# Side-chain replacements in an antibody modelled against a HemN C-terminal domain

A lone tryptophan marks a largely helical patch on the HemN C-terminal domain-containing protein from Actinomycetota, where it lies among glutamates and small residues. The binder examined here is an antibody Fv directed at this patch. All structures and binding effects described below are predicted by computation, and none is measured.

Target sequence: MDSEVLSAEQIESERIMLEIRLPSGIAKSTLSNASLARLESYVAGGQLSAQKWEAGDISLTQSGRLMADRIVREILL

Starting heavy-chain and light-chain sequences: VH: EVQLVESGGGLVQPGGSLRLSCAASGFTFSSHPMSWVRQAPGKGLEWVSLILTAGITYYADSVKGRFIISRDNSKNTLYLQMNSLRAEDTAVYYCARVTFSKGIDVWGQGTTVTVSS VL: DIQLTQSPSFLSASVGDRVTITCRASQGIDDDLAWYQQKPGKAPKLLIYGASSLQSGVPSRFSGSGSGTEFKLTISSLQPEDFATYYCQQYYQLSRTTFGQGTRLEIK

Predicted complex (target, then binder):
Amino acid sequence: MDSEVLSAEQIESERIMLEIRLPSGIAKSTLSNASLARLESYVAGGQLSAQKWEAGDISLTQSGRLMADRIVREILL
Amino acid sequence: EVQLVESGGGLVQPGGSLRLSCAASGFTFSSHPMSWVRQAPGKGLEWVSLILTAGITYYADSVKGRFIISRDNSKNTLYLQMNSLRAEDTAVYYCARVTFSKGIDVWGQGTTVTVSS
Amino acid sequence: DIQLTQSPSFLSASVGDRVTITCRASQGIDDDLAWYQQKPGKAPKLLIYGASSLQSGVPSRFSGSGSGTEFKLTISSLQPEDFATYYCQQYYQLSRTTFGQGTRLEIK
Repeated sequence: MDSEVLSAEQIESERIMLEIRLPSGIAKSTLSNASLARLESYVAGGQLSAQKWEAGDISLTQSGRLMADRIVREILL
Repeated sequence: EVQLVESGGGLVQPGGSLRLSCAASGFTFSSHPMSWVRQAPGKGLEWVSLILTAGITYYADSVKGRFIISRDNSKNTLYLQMNSLRAEDTAVYYCARVTFSKGIDVWGQGTTVTVSS
Repeated sequence: DIQLTQSPSFLSASVGDRVTITCRASQGIDDDLAWYQQKPGKAPKLLIYGASSLQSGVPSRFSGSGSGTEFKLTISSLQPEDFATYYCQQYYQLSRTTFGQGTRLEIK
């Protein structure tokens, strides 16, 4: 099996992509304030769960799944 | 305990400008999105604008380009700059505290704006 | 935008009655619906959030139900202080939130 060595950034991106789709989501405490500020508009737009956000977690809504790559990019900036 | 107190309403001619203020107390102002909602005489509630904690803003189509929402977290104050006022902007304007999971959980008592010749 | 339509627009009822007000959304909004009560000359007051969660300090005779596109506010035994106008709000898209047109509840 041929595989590339994944960068730390690629590994983190893959983790975030998987976890953001889970009901448990990603803990806000693991993200910077700058990342959280960039994500707030996705909560307001209905792409991130408002209830999870207020409970301390980042989790996609069903409509948010269409924007998952963009949202992950916002987290990683 | 939580209080929102609007001010700055009044009578203004069409095409004029007015700035509303909302003084917040009893909670951590910087941690909440804030909104303006208006109600024309005898009519229902109409959302006007939203400002997020990070300062991103949204507007109803009816006011976009004429109204500017802003906040000063150091003064615990929300603002609405209203320009190019029209008769249909006549309403009571409510300051509103937003909680993402509840919608609007605290309302001010409102300030009246009358746009008339 | 997501349109909310309340029915009925006007309701006349007696103290002690069970009253139900319906709010229908033009598309699915999950349970991101709030109900507000407004008395004449006063600001609105939050009653129900999340379609069915009772806000603190609101009497238990108020209840909410529904999900998706159809929602109901029920007052199980109407009291004199419940005569008011009631509004629903969707905050599924808080950045383009909308209100129903209102339901005025008056004494029969």

Numbering runs sequentially along each chain and follows no antibody convention. In the starting model, heavy-chain CDR-H2 lies against target Ala37, Glu40, Ser41 and Ala44. CDR-H3 reaches across to target Trp53 and Glu54, while light-chain CDR-L3 hydrogen-bonds to the backbone of Ala44. Each mutant is built on the running best, initially the starting design, and compared with it.

## 1. Heavy-chain L52Y/light-chain Y92L

Heavy-chain Leu52 rests against target Glu40, Ser41 and Ala44, whereas light-chain Tyr92 only grazes target Gly45, Gly46 and Ser63. With both replaced, the modelled interaction gets much weaker. No reliable pose emerges. Tyrosine may be too bulky to lie against the helix, but the two replacements cannot be separated here.

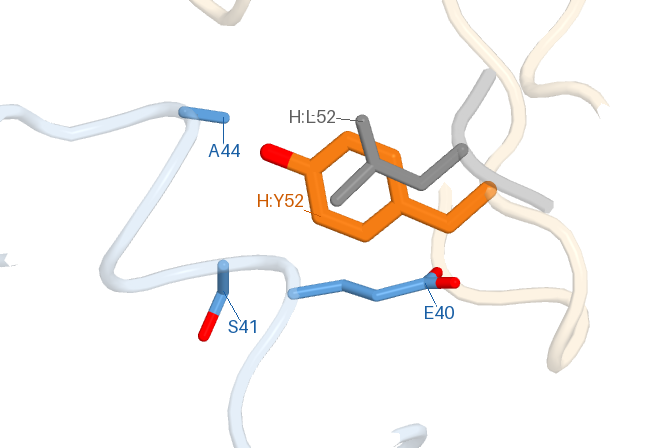
Heavy-chain L52Y beside target Glu40, Ser41 and Ala44, with the old side chain gray, the new one orange and target residues blue. These views use one predicted model apiece and draw its polar contacts as dashes; only those that persist from model to model count as bonds in the text.

## 2. Heavy-chain S101M

Heavy-chain Ser101, in CDR-H3, touches target Glu54. Methionine here weakens the modelled interaction and leaves the pose uncertain. A long nonpolar side chain probably fits poorly in a serine's space beside a carboxylate.

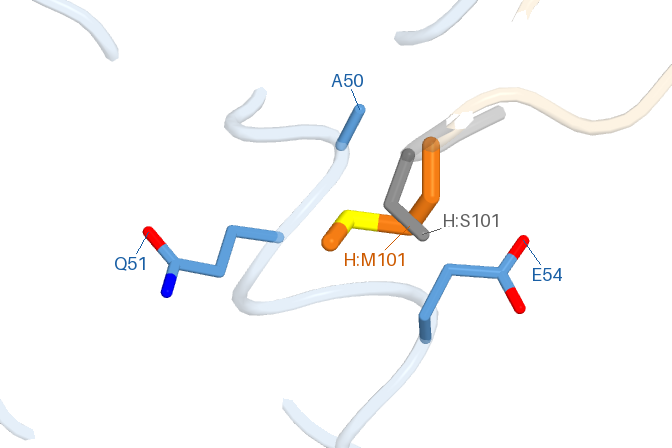
Heavy-chain S101M with target Ala50, Gln51 and Glu54.

## 3. Heavy-chain F100M

Heavy-chain Phe100 contacts target Glu40, Val43, Ala44, Ala50, Trp53 and Glu54, and its backbone hydrogen-bonds to Glu54. The modelled interaction is essentially unchanged in the mutant, so phenylalanine stays. Methionine keeps the backbone bond and the packing with Glu40, Val43 and Glu54, but loses the rest. A flexible hydrophobic side chain apparently covers enough of this surface to stand in for the ring.

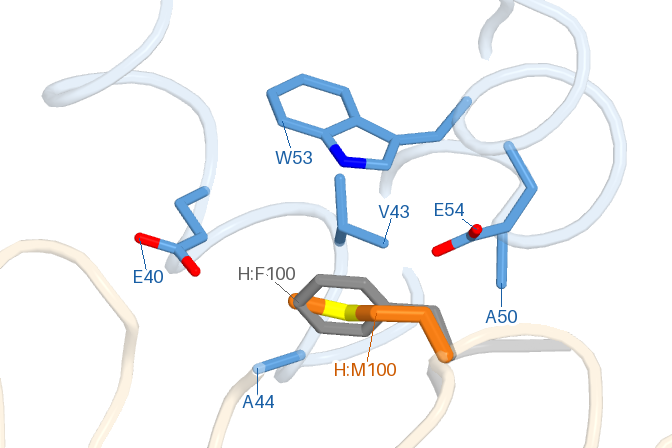
Heavy-chain F100M among target Glu40, Val43, Ala44, Ala50, Trp53 and Glu54.

## 4. Light-chain Y92K

Light-chain Tyr92, at the fringe near target Gly45, Gly46 and Ser63, now changes alone. The modelled interaction gets stronger, and this mutant becomes the running best. Lysine brushes the same residues along with Ala44 and Thr61, contacts too faint to explain the gain. In the new model, heavy-chain Ser101 also hydrogen-bonds to target Glu54 and touches Gln51.

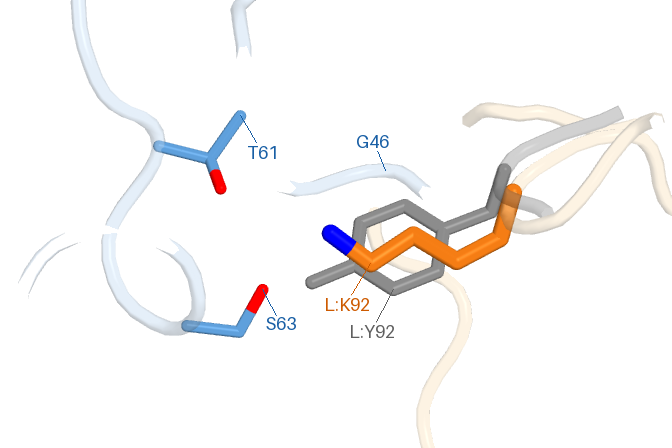
Light-chain Y92K near target Gly46, Thr61 and Ser63.

## 5. Heavy-chain S101K

Lysine replaces heavy-chain Ser101, which bonds to target Glu54 through both backbone and side chain and lies against Gln51. A much weaker modelled interaction results, with no dependable pose. Although lysine could in principle pair with the glutamate, its length, like that of methionine, may exceed the room available.

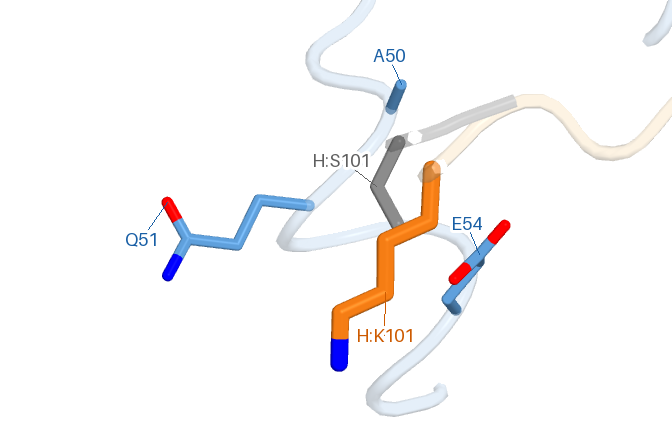
Heavy-chain S101K with target Ala50, Gln51 and Glu54.

## 6. Heavy-chain T53Y/F100M

Heavy-chain Thr53 packs against target Glu40 and hydrogen-bonds to it through backbone and hydroxyl, while Phe100 covers the surface around Val43 and Trp53. Together, the replacements make the modelled interaction far weaker, and the antibody finds no settled placement. Because F100M was neutral earlier, suspicion falls on tyrosine, whose hydroxyl lies much farther from the backbone than threonine's. T53Y is not tested alone, however.

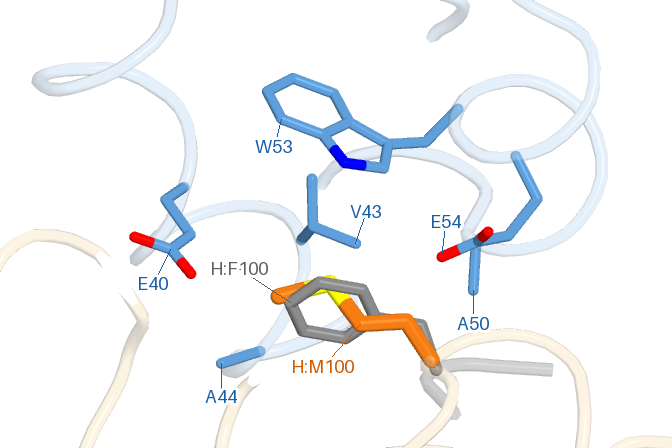
Heavy-chain F100M, one of the paired replacements, with target Glu40, Val43, Ala44, Ala50, Trp53 and Glu54.

## 7. Heavy-chain L52V

Valine shortens heavy-chain Leu52, which spans target Glu40, Ser41 and Ala44. The modelled interaction weakens sharply, and no trustworthy pose remains. Hydrophobicity alone seems insufficient, perhaps because valine branches near the backbone and lacks leucine's reach.

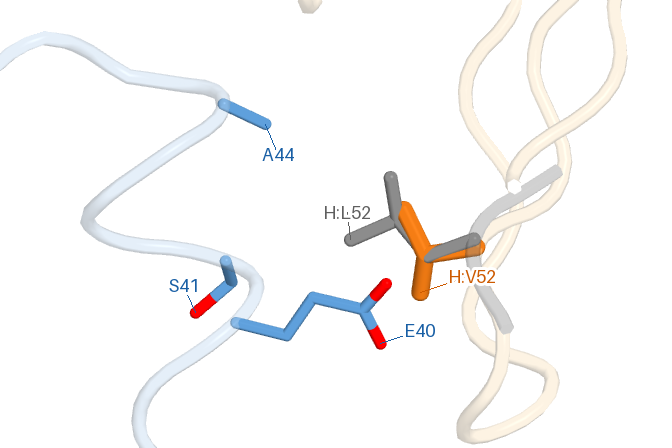
Heavy-chain L52V, laid onto the earlier design's pose, with target Glu40, Ser41 and Ala44.

## 8. Heavy-chain L52F

Phenylalanine brings an aromatic ring to where heavy-chain Leu52 meets target Glu40, Ser41 and Ala44. This mutant's modelled interaction is far weaker, and its placement is unresolved. Since both smaller and larger hydrophobic residues fare badly, the position probably selects for shape.

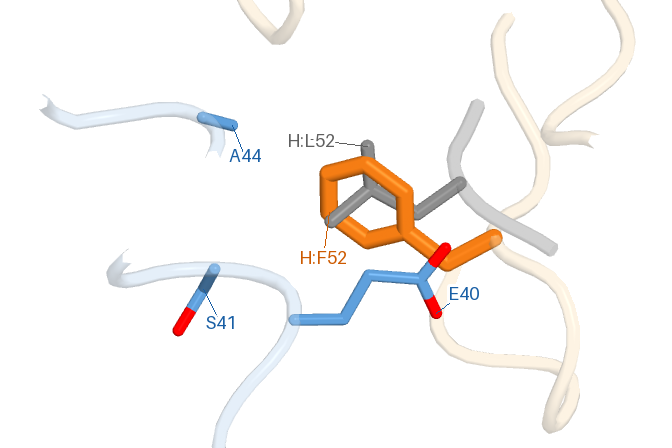
Heavy-chain L52F against target Glu40, Ser41 and Ala44.

## 9. Heavy-chain L52H/A54G

Alongside the packing of heavy-chain Leu52, heavy-chain Ala54 touches target Ala37 and makes a backbone hydrogen bond to Glu40. Replacing both leaves the modelled interaction much weaker, without a credible pose. Histidine is flat and polar, while glycine removes a methyl group and may loosen the loop. Either could be responsible.

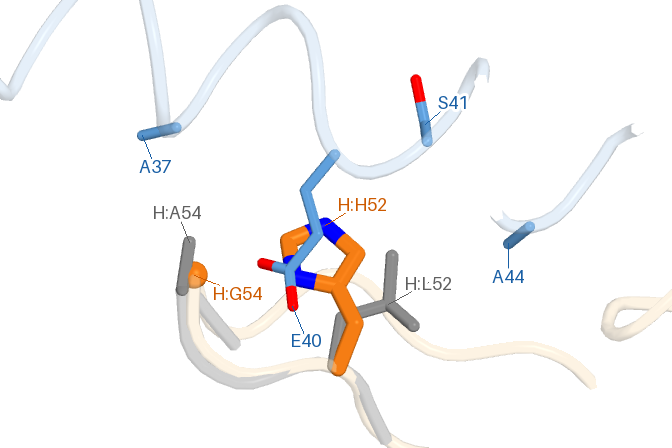
Heavy-chain L52H/A54G, laid onto the earlier design's pose, with target Ala37, Glu40, Ser41 and Ala44.

## 10. Heavy-chain L52P

Proline takes the place of heavy-chain Leu52 opposite target Glu40, Ser41 and Ala44. The modelled interaction gets far weaker, and the pose is indeterminate. Besides lacking leucine's shape, proline constrains the backbone and could disturb the neighbouring hydrogen bonds to Glu40.

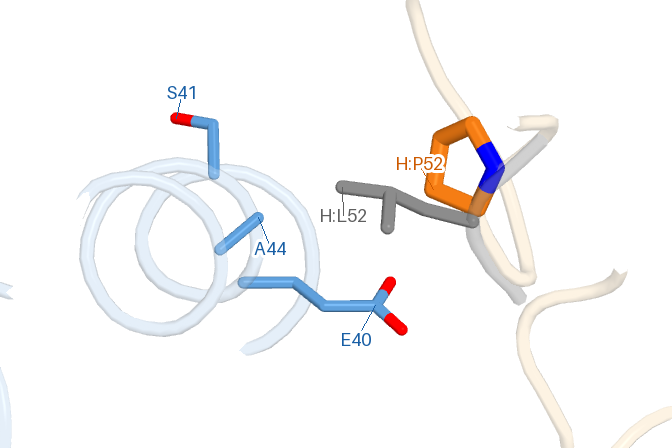
Heavy-chain L52P, laid onto the earlier design's pose, with target Glu40, Ser41 and Ala44.

## 11. Heavy-chain S101A

Alanine removes the hydroxyl of heavy-chain Ser101, the residue that bonds to target Glu54 and touches Gln51. The result is a weaker modelled interaction. Ala101 still rests against Glu54, but the hydrogen bonds and the Gln51 contact disappear. Read with the methionine and lysine mutants, this suggests that the position needs both small size and a hydrogen-bond donor.

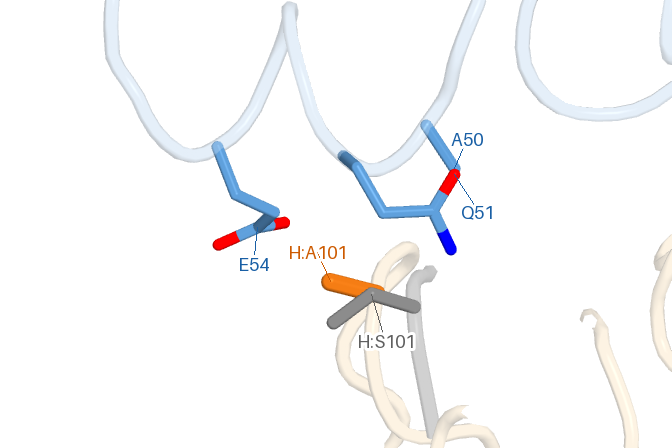
Heavy-chain S101A with target Ala50, Gln51 and Glu54.

## 12. Heavy-chain L52Y/light-chain S95H

Heavy-chain Leu52 and light-chain Ser95 both touch target Ala44, the serine also forming a backbone-to-backbone hydrogen bond. In the double mutant, the modelled interaction is much weaker and no convincing pose appears. The rings may crowd Ala44, but given the other results at heavy-chain position 52, little can be concluded about S95H itself.

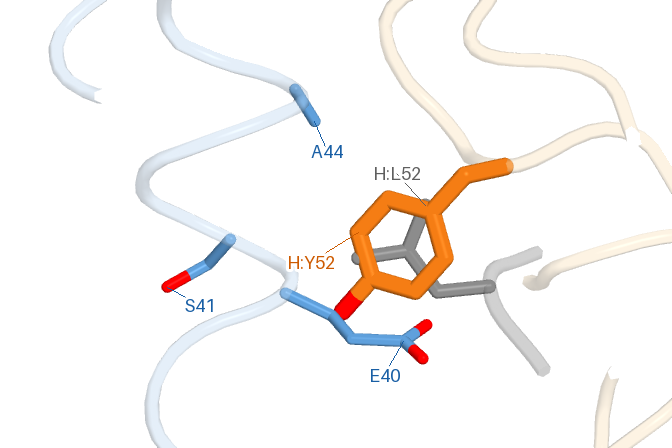
Heavy-chain L52Y, one of the paired replacements, with target Glu40, Ser41 and Ala44.

## 13. Heavy-chain H32Y/T99R

Heavy-chain His32, in CDR-H1, has no persistent target contact, and heavy-chain Thr99, in CDR-H3, only skims target Glu54. The pair strengthens the modelled interaction, and both replacements join light-chain Y92K in the running best. Arg99 forms a salt bridge with Glu54, while Tyr32 still makes no lasting contact. The charge pair is a plausible source of the gain, although an indirect contribution from tyrosine cannot be excluded.

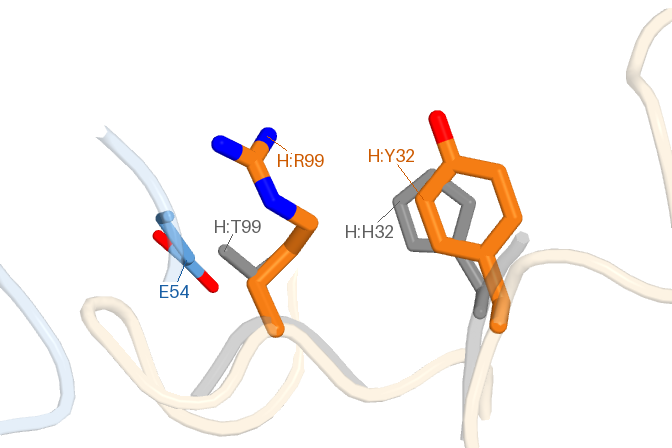
Heavy-chain H32Y/T99R with target Glu54.

## 14. Heavy-chain T53D/light-chain Q93F

Heavy-chain Thr53 hydrogen-bonds to target Glu40, and light-chain Gln93 lightly brushes target Ala44 and Gly45. Here the modelled interaction becomes far weaker, with no reliable placement. Aspartate would exchange a hydrogen-bond donor for a negative charge facing Glu40, which is probably unfavorable, but the phenylalanine may share the responsibility.

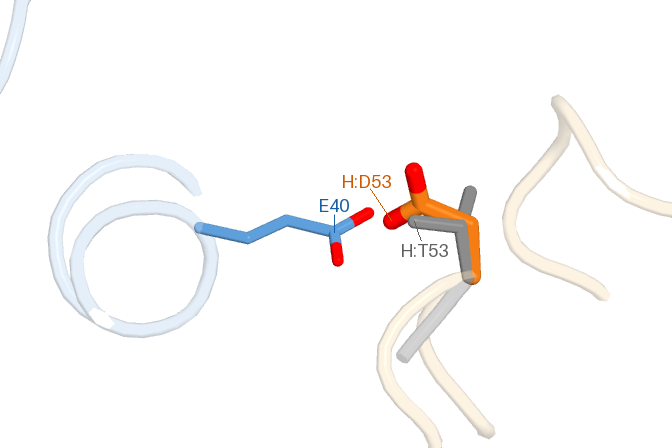
Heavy-chain T53D, laid onto the earlier design's pose, beside target Glu40.

## 15. Heavy-chain F100E

Glutamate replaces heavy-chain Phe100, which lies against target Glu40, Val43, Ala44, Ala50 and Trp53 and bonds to Glu54 through its backbone. The modelled interaction weakens greatly, and the pose becomes uncertain. Unlike methionine, glutamate would place a charge on a nonpolar surface flanked by acidic residues, likely incurring both desolvation and repulsion.

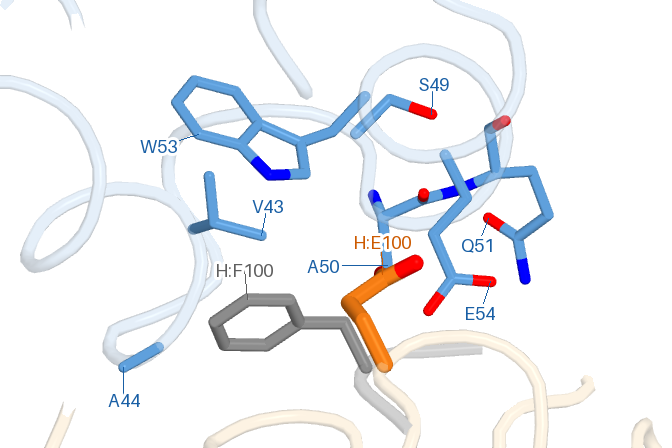
Heavy-chain F100E, laid onto the earlier design's pose, with target Val43, Ala44, Ser49, Ala50, Gln51, Trp53 and Glu54.

## 16. Heavy-chain R99Y

Heavy-chain Arg99, salt-bridged to target Glu54, becomes tyrosine while heavy-chain Tyr32 is retained. The modelled interaction is far weaker, and no dependable pose is found. This supports a role for the positive charge, though the ring may also fit poorly, since the earlier design held its pose with an uncharged threonine.

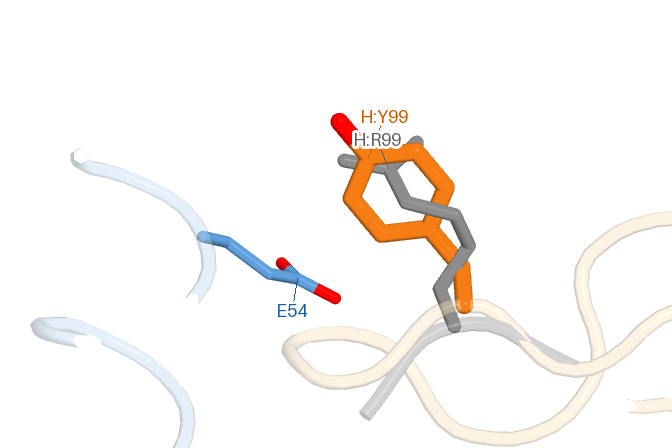
Heavy-chain R99Y, laid onto the earlier design's pose, near target Glu54.

## 17. Light-chain L94M

Light-chain Leu94 makes a backbone-to-backbone hydrogen bond with target Ala44. With methionine the modelled interaction gets stronger, and the replacement is carried into the running best. Met94 keeps the same bond. Elsewhere, heavy-chain Ala54 loses its hydrogen bond to target Glu40, and heavy-chain Phe100 its contact with Trp53, so the contacts do not account for the improvement.

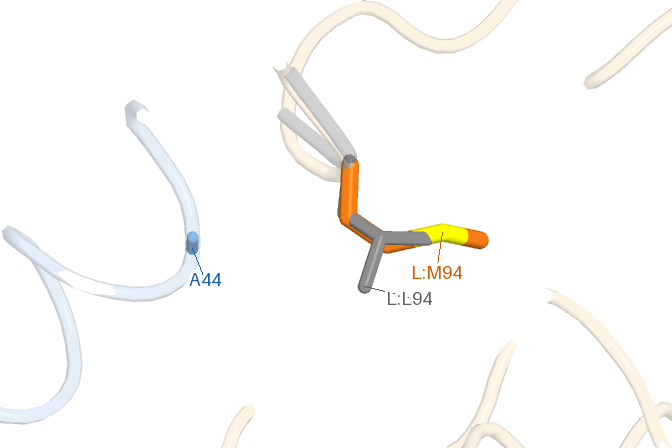
Light-chain L94M beside target Ala44.

## 18. Heavy-chain L52Q

Glutamine, similar in size but polar, replaces heavy-chain Leu52 against target Glu40, Ser41 and Ala44. The modelled interaction gets much weaker. Of those contacts, Gln52 retains only Glu40, and heavy-chain Phe100 also loses target Ala50. This suggests that leucine's branched, nonpolar tip helps to seat CDR-H3 as well as its own loop.

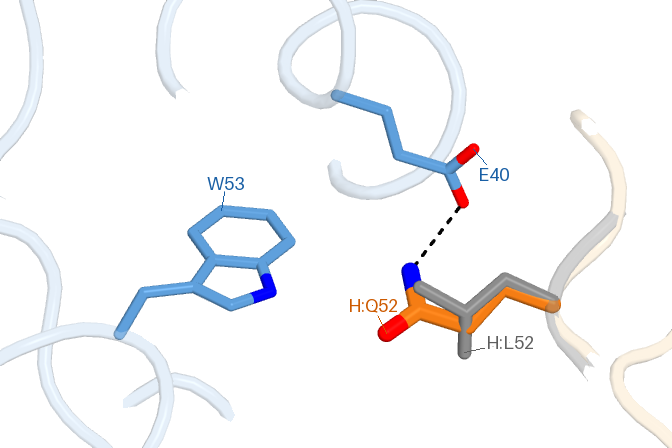
Heavy-chain L52Q, with the old binder laid onto the new pose, shown with target Glu40 and Trp53.

## The resulting design and the preferences of the site

The best design overall is mutant 17, which carries heavy-chain H32Y/T99R and light-chain Y92K/L94M. Its modelled interaction is far stronger than that of the starting design, and its interface is predicted with confidence.

Final heavy-chain and light-chain sequences: VH: EVQLVESGGGLVQPGGSLRLSCAASGFTFSSYPMSWVRQAPGKGLEWVSLILTAGITYYADSVKGRFIISRDNSKNTLYLQMNSLRAEDTAVYYCARVRFSKGIDVWGQGTTVTVSS VL: DIQLTQSPSFLSASVGDRVTITCRASQGIDDDLAWYQQKPGKAPKLLIYGASSLQSGVPSRFSGSGSGTEFKLTISSLQPEDFATYYCQQYKQMSRTTFGQGTRLEIK

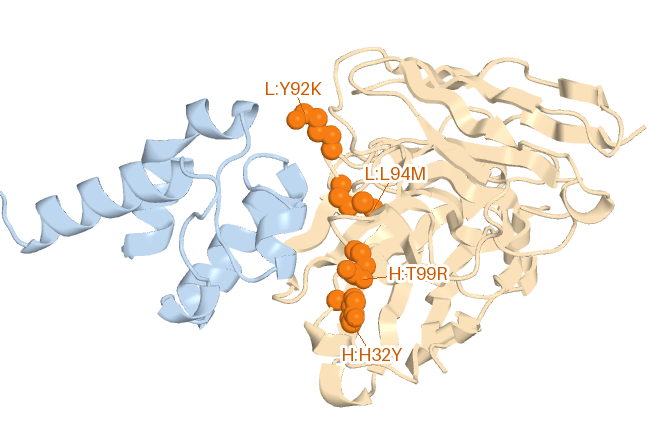
The whole final complex, with the target pale blue, the binder pale orange and side chains that differ from the start as orange spheres.

The predictions favor a binder that engages target Glu40 and Glu54 with polar groups and covers the surface between them with nonpolar ones. At Glu40, they favor the short hydroxyl side chain of heavy-chain Thr53, although its replacements are tested only in pairs. At Glu54, they favor a long positive side chain, heavy-chain Arg99, together with a small donor, heavy-chain Ser101. In between, heavy-chain position 52 prefers leucine to every alternative tried, and position 100 needs a sizeable hydrophobic residue, either phenylalanine or, in the starting background, methionine.

Light-chain positions 94 and 95 hold target Ala44 largely through backbone hydrogen bonds. Lysine at light-chain position 92 and methionine at 94 are favored for reasons the contacts leave open. The models argue against changing the shape or polarity of heavy-chain Leu52, lengthening Ser101 or removing its hydroxyl, exchanging Arg99 for tyrosine, and bringing acidic side chains close to the target's glutamates.